Mutations in a nanobody designed against a putative transcription coactivator

Target, a putative transcription coactivator from Bilateria, possibly a single domain: MSFNVGDRVFAKVRGYPPWPARVEDCIGDKSKPKAQKYSVLFYGTYETATLGPKDLFAYKDFKDKYGQQQKRKFFNEGLWEIENNPTVTPPGLGGLAAKLQ

Starting nanobody, numbered sequentially along the chain: QVQLVEYGGGSVQAGGYLRLSCVASGSNVGKGDMGWYRQAPGKERELVASITGDGSTNYADSVKGRFTISRDNAKNTVYLQMNSLKPEDTAVYYCAAKSYLFGIWRYWGQGTQVTVSS

Predicted starting complex, target first:
Amino acid sequence: MSFNVGDRVFAKVRGYPPWPARVEDCIGDKSKPKAQKYSVLFYGTYETATLGPKDLFAYKDFKDKYGQQQKRKFFNEGLWEIENNPTVTPPGLGGLAAKLQ
Amino acid sequence: QVQLVEYGGGSVQAGGYLRLSCVASGSNVGKGDMGWYRQAPGKERELVASITGDGSTNYADSVKGRFTISRDNAKNTVYLQMNSLKPEDTAVYYCAAKSYLFGIWRYWGQGTQVTVSS
């Protein structure tokens, strides 16, 4: 299975349910799809990780299986974002609370 | 992309005070567990203070009663008030944030130098 930048996925991290995420970058030799790695942004938390294709599941194909609400902090916010605001830009440099009082 | 940026480092005389701040951006990790570590030359990095998302604090024995960690979740900022500074507090101070998804101190600032002269 291969993915493109911008693809919506569920991403599997050890100890957590598959998490709503967006592919941010594709890393490695594209002629070797099994060796591809993907940088993903986790909706809700806005953390990132590099994962292999075996840990990624296409959103549209797995929405019914993995898209159930959970008690984990930010998971349900992430589910809303992957459906309703999938291009969200994380709170960041232009909106930093570092503006001095 | 997660960024942690420290402010407030500098040089002071023994007995003085400094207040460090750390602003988190690019992620919601600044609303979770945050901490301050320090590293003096030739020594291992050590925990100075930590604060959980709900406000519980922990301190190294060497700073208890002198340092206070606090947070402002609306600003994604954690603070370290350092009073009664001693020359042995001289170190680079690093802000750290715990990952929600990996359960470790995964995110680190570049550090700010604190120098306490006798």

All structures were computed, and each outcome came from comparing predicted interfaces, with nothing measured.

V29I + L101I strengthened predicted binding over the starting design. In CDR1, I29 lay against target E47 as valine had. In CDR3, I101 kept leucine's contacts with target W19, F42 and E47, including a backbone hydrogen bond to E47, but exchanged Y16 for V13. Binder Y100 moved a backbone hydrogen bond from target Y16 to R72 and left T45. Isoleucine may have fitted this largely aromatic patch better, although neither mutation was tested alone. This variant became the reference.

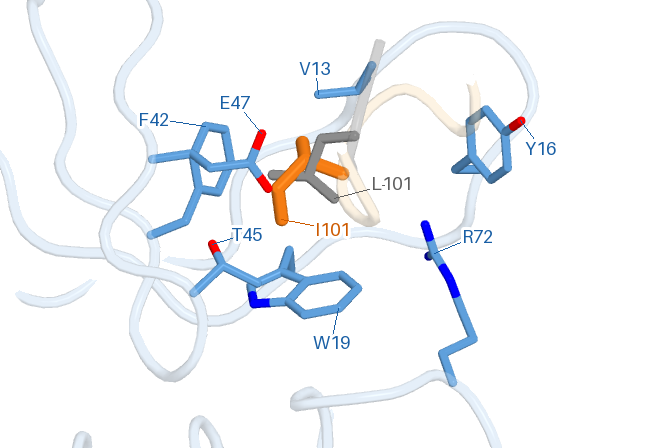
L101I with target V13, Y16, W19, F42 and E47, showing the old side chain in gray, the new one in orange and target residues in blue. Here and below, any dashes link polar atoms that lie close in one sampled model; only those that persist from model to model count as bonds in the text.

S99Y + Y100I + R106K, all in CDR3, sharply decreased predicted affinity, and the model could not place the nanobody reliably. In the reference, S99 hydrogen-bonded to target E47, Y100 rested on target K73 and F74, and R106 only grazed the surface. Crowding at 99 or losing the ring at 100 could each have been responsible.

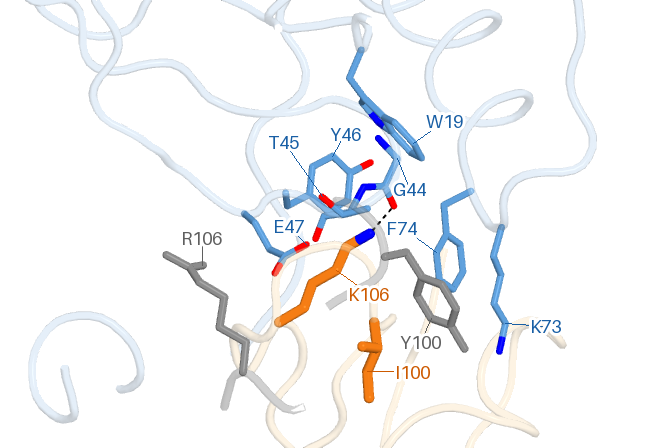
Y100I and R106K with target W19, E47, K73 and F74.

K31Y + I101L + Y107M was much less likely to bind, by the model, and gave no dependable complex. Binder K31 had been marginal, and leucine at 101 had been accommodated in the starting design. Y107, however, had both leaned on and hydrogen-bonded to target E47. Methionine lacks its ring and hydroxyl, making that mutation a plausible cause.

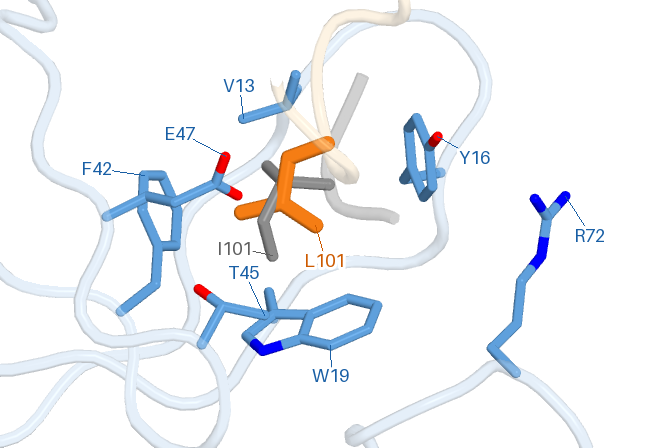
I101L with target V13, W19, F42 and E47.

K31Y + S99H + I101N was predicted to be very damaging, leaving the binding mode unresolved. Asparagine put a polar amide where I101 had met target V13, W19 and F42, and histidine replaced the small serine bonded to target E47. Either could have hurt, as could the tyrosine shared with the previous variant.

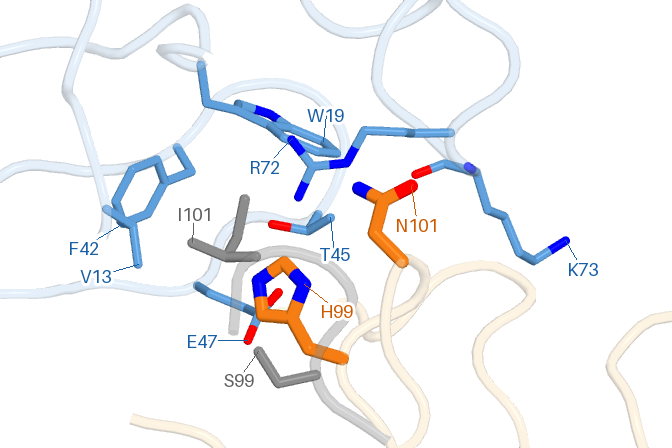
I101N and S99H laid onto the reference pose, with target W19, F42 and E47.

N28P alone weakened predicted binding. This CDR1 asparagine had hydrogen-bonded to the backbone of target G44 and, through its own backbone, to T45. Proline, with neither a side-chain amide nor a backbone NH, lost both bonds while staying against target T45, Y46 and F74. Binder S27 traded its contact with target Y46 for a hydrogen bond to the T45 backbone, and binder Y100 regained T45, but this apparently did not compensate. The reference kept N28.

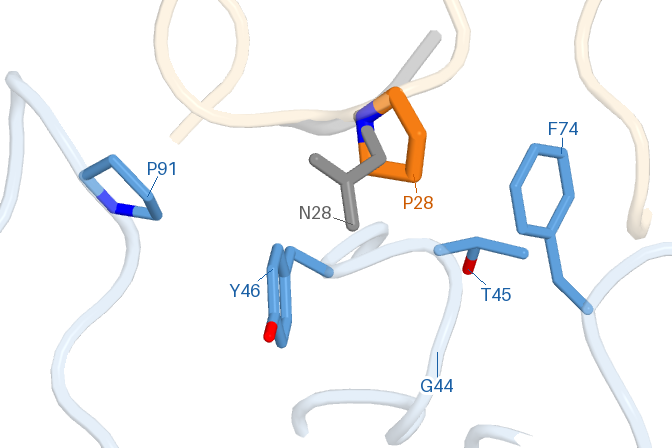
N28P with target G44, T45, Y46 and F74.

With S27D + I29L + R106S, predicted affinity fell steeply and no credible pose emerged. S27 had sat against target Y46 and I29 against target E47. Adding an aspartate and removing an arginine made the binder more negative, which may have been unfavorable near that glutamate. The different branching of leucine could also have mattered.

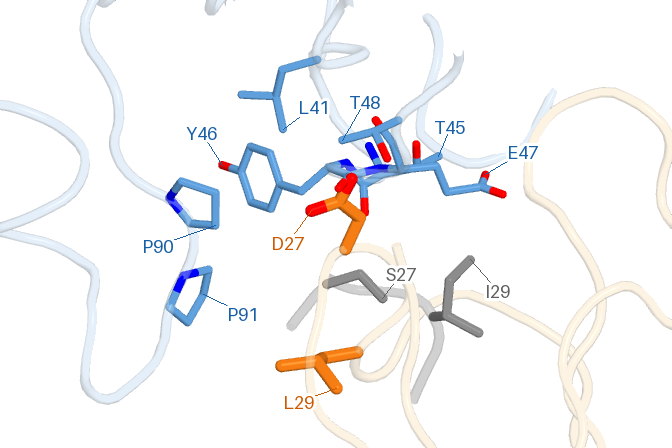
S27D and I29L laid onto the reference pose, with target T45, Y46, E47 and P91.

G26L + I101Y + R106L made predicted binding far weaker, with no settled position on the target. Binder G26 and R106 had made only glancing contacts, whereas I101 was central. Tyrosine may have been too large for the space beside target W19 and F42, though its effect was not separated from the others.

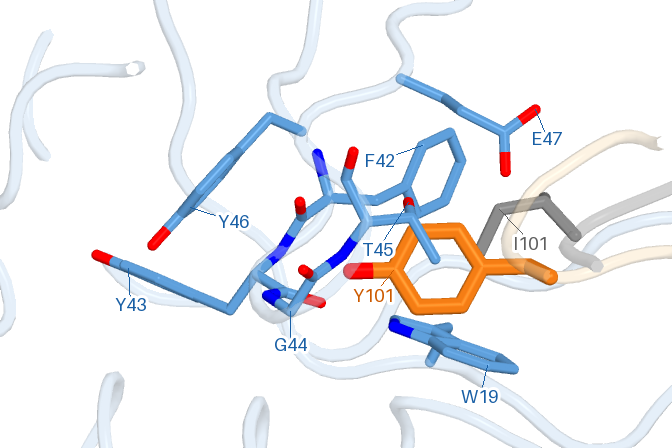
I101Y laid onto the reference pose, with target W19, F42, T45 and E47.

The model rated N28A + K31D + I101L much less likely to bind and found no convincing arrangement. Alanine removed the amide and much of the bulk that N28 had presented to target G44, T45, Y46 and F74. Aspartate reversed a charge near target K73, and leucine undid an earlier mutation. Their separate effects were unknown.

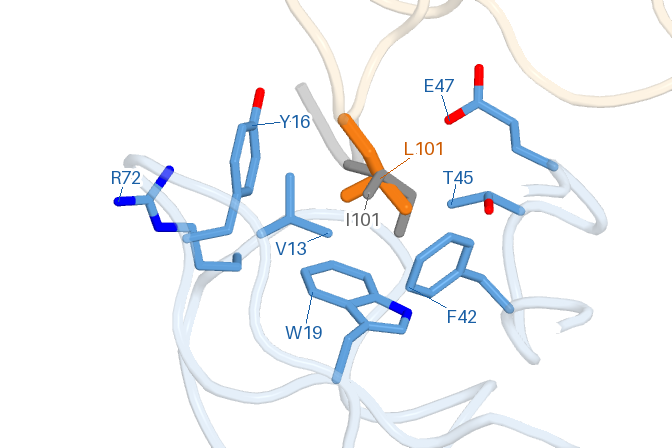
I101L with target V13, Y16, W19 and F42.

G26N + Y100S caused a large decrease in predicted affinity, and the pose became uncertain. G26 had only brushed target Y46 and P91, while serine at 100 removed a whole ring from target K73 and F74. That seemed the likelier cause, although replacing a flexible glycine might also have strained CDR1.

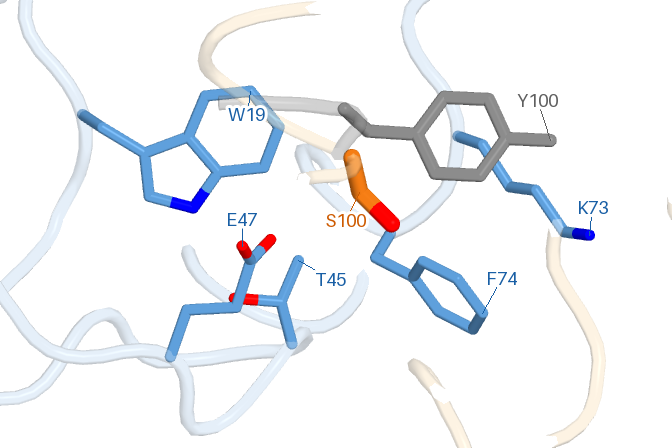
Y100S with target T45, E47, K73 and F74.

I104D was predicted to be advantageous. Neither isoleucine nor aspartate at this CDR3 position touched the target consistently, so the contacts did not explain the gain. Aspartate may have suited an exposed stretch of the loop better. It was carried into the new reference alongside I29 and I101.

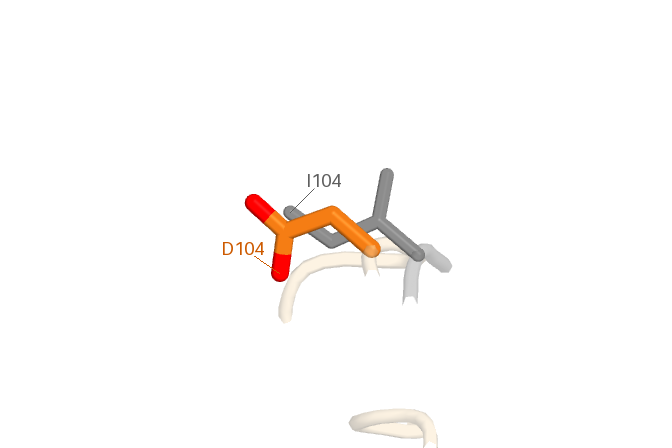
I104D, with no target residue close enough to be drawn.

For I29F + G103S, predicted binding was much weaker, and the complex was poorly defined. A rigid phenyl ring may not have fitted where I29 met target E47. Binder G103 had made only faint contact with target Y16, and any effect of serine on the shape of CDR3 could not be distinguished.

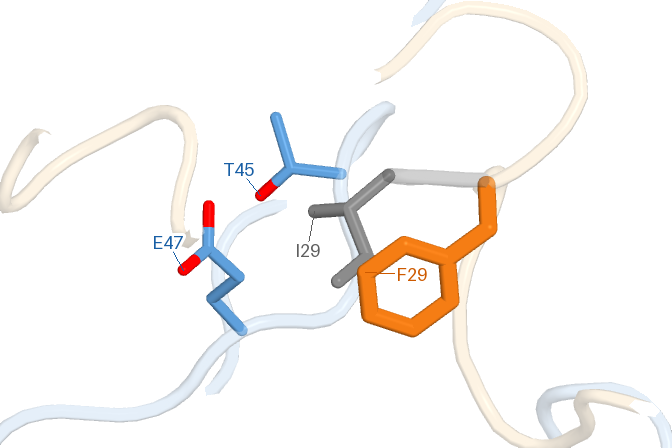
I29F with target T45 and E47.

G26L + N28P + G103T increased predicted affinity. In the current reference, G26 made a backbone hydrogen bond with target P91; leucine gave this up and lay against target Y46, which binder S27 left. P28 again lost the bonds to target G44 and T45 while keeping its other contacts. T103 now touched and hydrogen-bonded to target Y16. Binder Y100 picked up target T45, while binder I101 left T45 and gained a backbone hydrogen bond to R72.

Since proline alone had been unfavorable, the new contacts with the two target tyrosines may have outweighed its cost, or it may have suited the altered loop. G26L had also appeared in a much poorer combination, so its companions evidently mattered. All three mutations entered the reference.

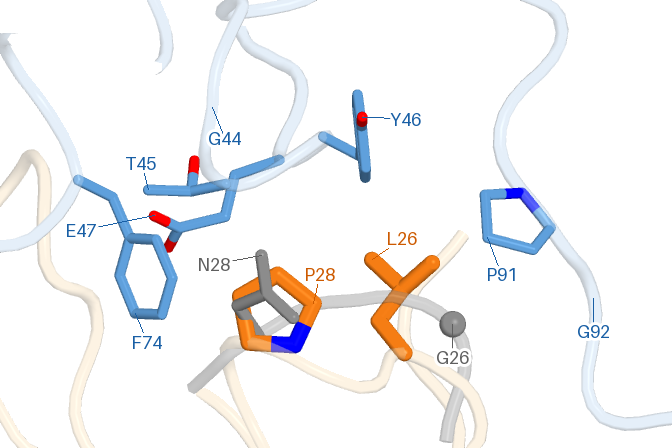
N28P and G26L with target G44, T45, Y46, F74 and P91.

K31T was predicted to be tolerated, leaving affinity about the same. The CDR1 lysine had scarcely reached target K73, and threonine made no lasting contact, suggesting that this side chain contributed little. The reference retained K31.

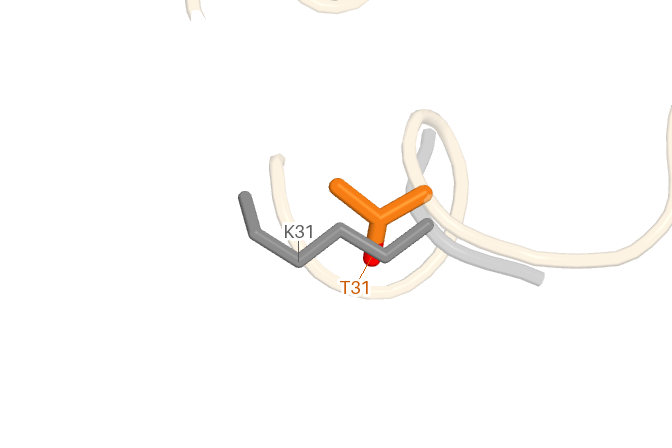
K31T, with no target residue near enough to be shown.

I101T + Y107P was predicted to be severely damaging, and no trustworthy pose remained. Threonine kept isoleucine's branching but offered a smaller, more polar surface to target V13, W19 and F42. Proline removed the tyrosine that had bonded to target E47 and constrained the backbone. Two established contacts were thus disturbed at once.

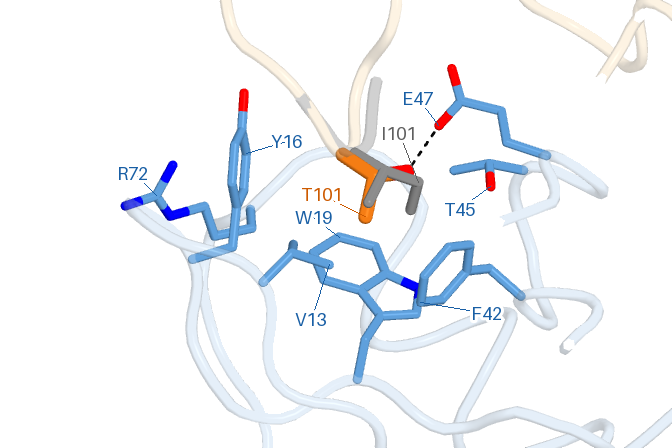
I101T with target V13, W19, F42 and E47.

I29R + Y100W + I101V was far less likely to bind, by the model, which could not settle on a complex. Arginine might have paired with target E47, but any such benefit was not enough. Tryptophan enlarged the ring at target K73 and F74, and valine shortened the side chain at target W19 and F42. Even these conservative substitutions may have spoiled a close fit.

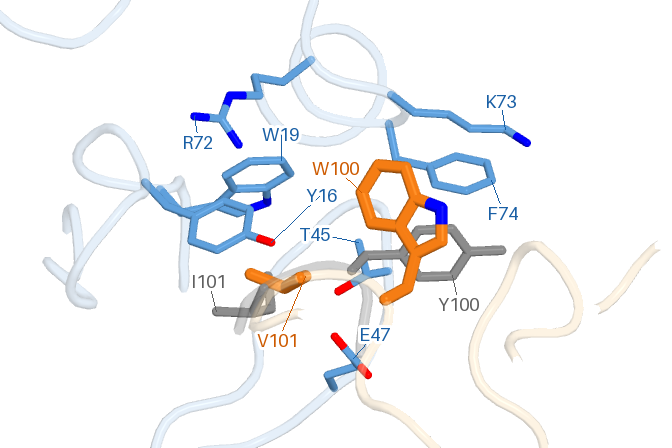
I101V and Y100W with target W19, E47, K73 and F74.

Y100S by itself greatly weakened predicted binding. Serine preserved the backbone hydrogen bonds to target E47 and R72 but lost the contacts with T45, K73 and F74. Binder K31 gained a backbone hydrogen bond to target K73 without making up the loss. This isolated the value of the tyrosine side chain, whose ring probably covered the F74 ring and the aliphatic part of K73. It also supported the reading of G26N + Y100S.

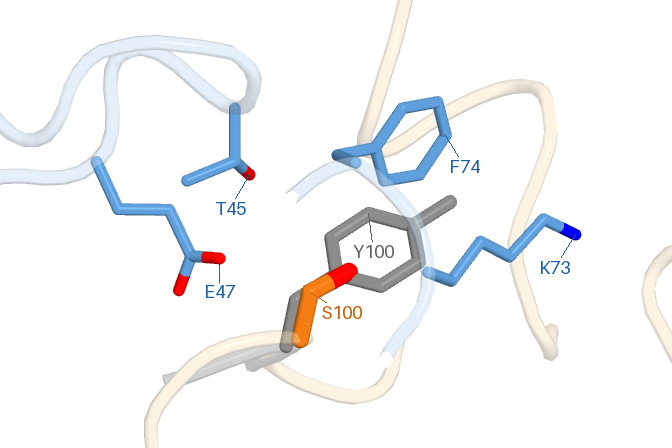
Y100S with target T45, E47, K73 and F74.

Predicted affinity dropped sharply with L26F + Y107N, and the nanobody's placement was unreliable. Phenylalanine might have been too bulky where L26 met target Y46, and asparagine was probably too short to reproduce the contacts of Y107 with target E47. Every variant that replaced Y107 fared badly, though each also carried other mutations.

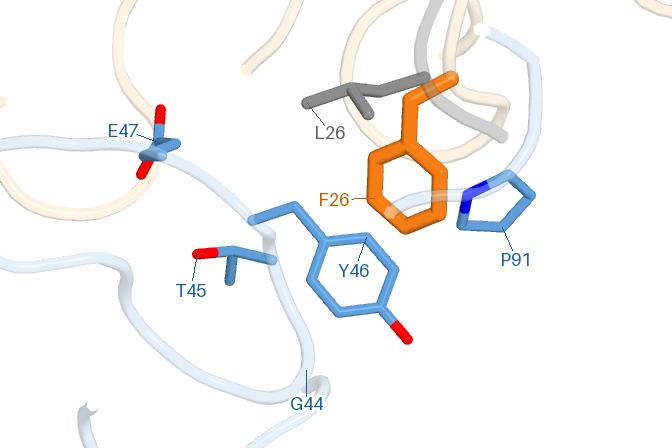
L26F with target T45, Y46, E47 and P91.

The best design combined G26L + N28P + V29I + L101I + G103T + I104D. Its predicted binding was far stronger than that of the starting nanobody, and its interface was modelled with moderate confidence.

Final nanobody: QVQLVEYGGGSVQAGGYLRLSCVASLSPIGKGDMGWYRQAPGKERELVASITGDGSTNYADSVKGRFTISRDNAKNTVYLQMNSLKPEDTAVYYCAAKSYIFTDWRYWGQGTQVTVSS

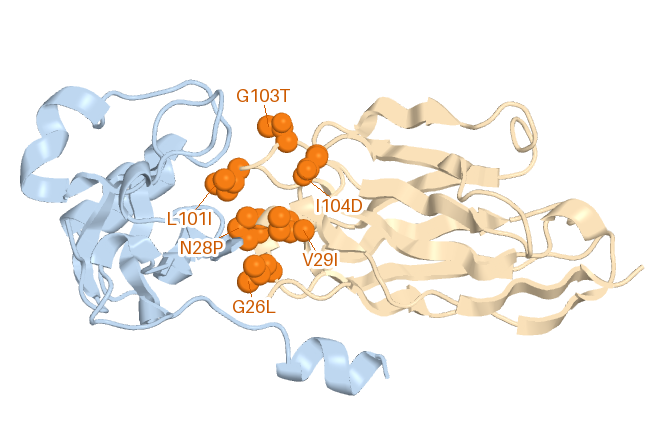
The final complex, with the target pale blue, the binder pale orange and side chains that differ from the start as orange spheres.

Overall, the predictions favored a binder that surrounded target E47 and covered the aromatic residues nearby. E47 accepted hydrogen bonds from binder S99 and Y107, bonded to the backbone at binder 100 and 101, and lay against binder I29. The clearest side-chain preference was for tyrosine at 100, over target T45, K73 and F74. At 101, the best designs had a medium-sized aliphatic residue, isoleucine, against target V13, W19 and F42. Binder F102, which was never varied, covered target V13 and A49.

At the edges, the favored combination placed leucine at 26 against target Y46, proline at 28 against T45, Y46 and F74, and a small hydrogen-bonding threonine at 103 against Y16. Binder framework residues Y7 and V23 met target L100 in a helix. Aspartate was preferred at 104 without a steady contact, and 31 accepted lysine or threonine.

The predictions argued against shrinking Y100 to serine and against introducing P28 alone. With less certainty, because the mutations came in groups, they also disfavored polar, smaller or aromatic residues at 101, bulky ones at 29 and 99, and any of the tested replacements for Y107.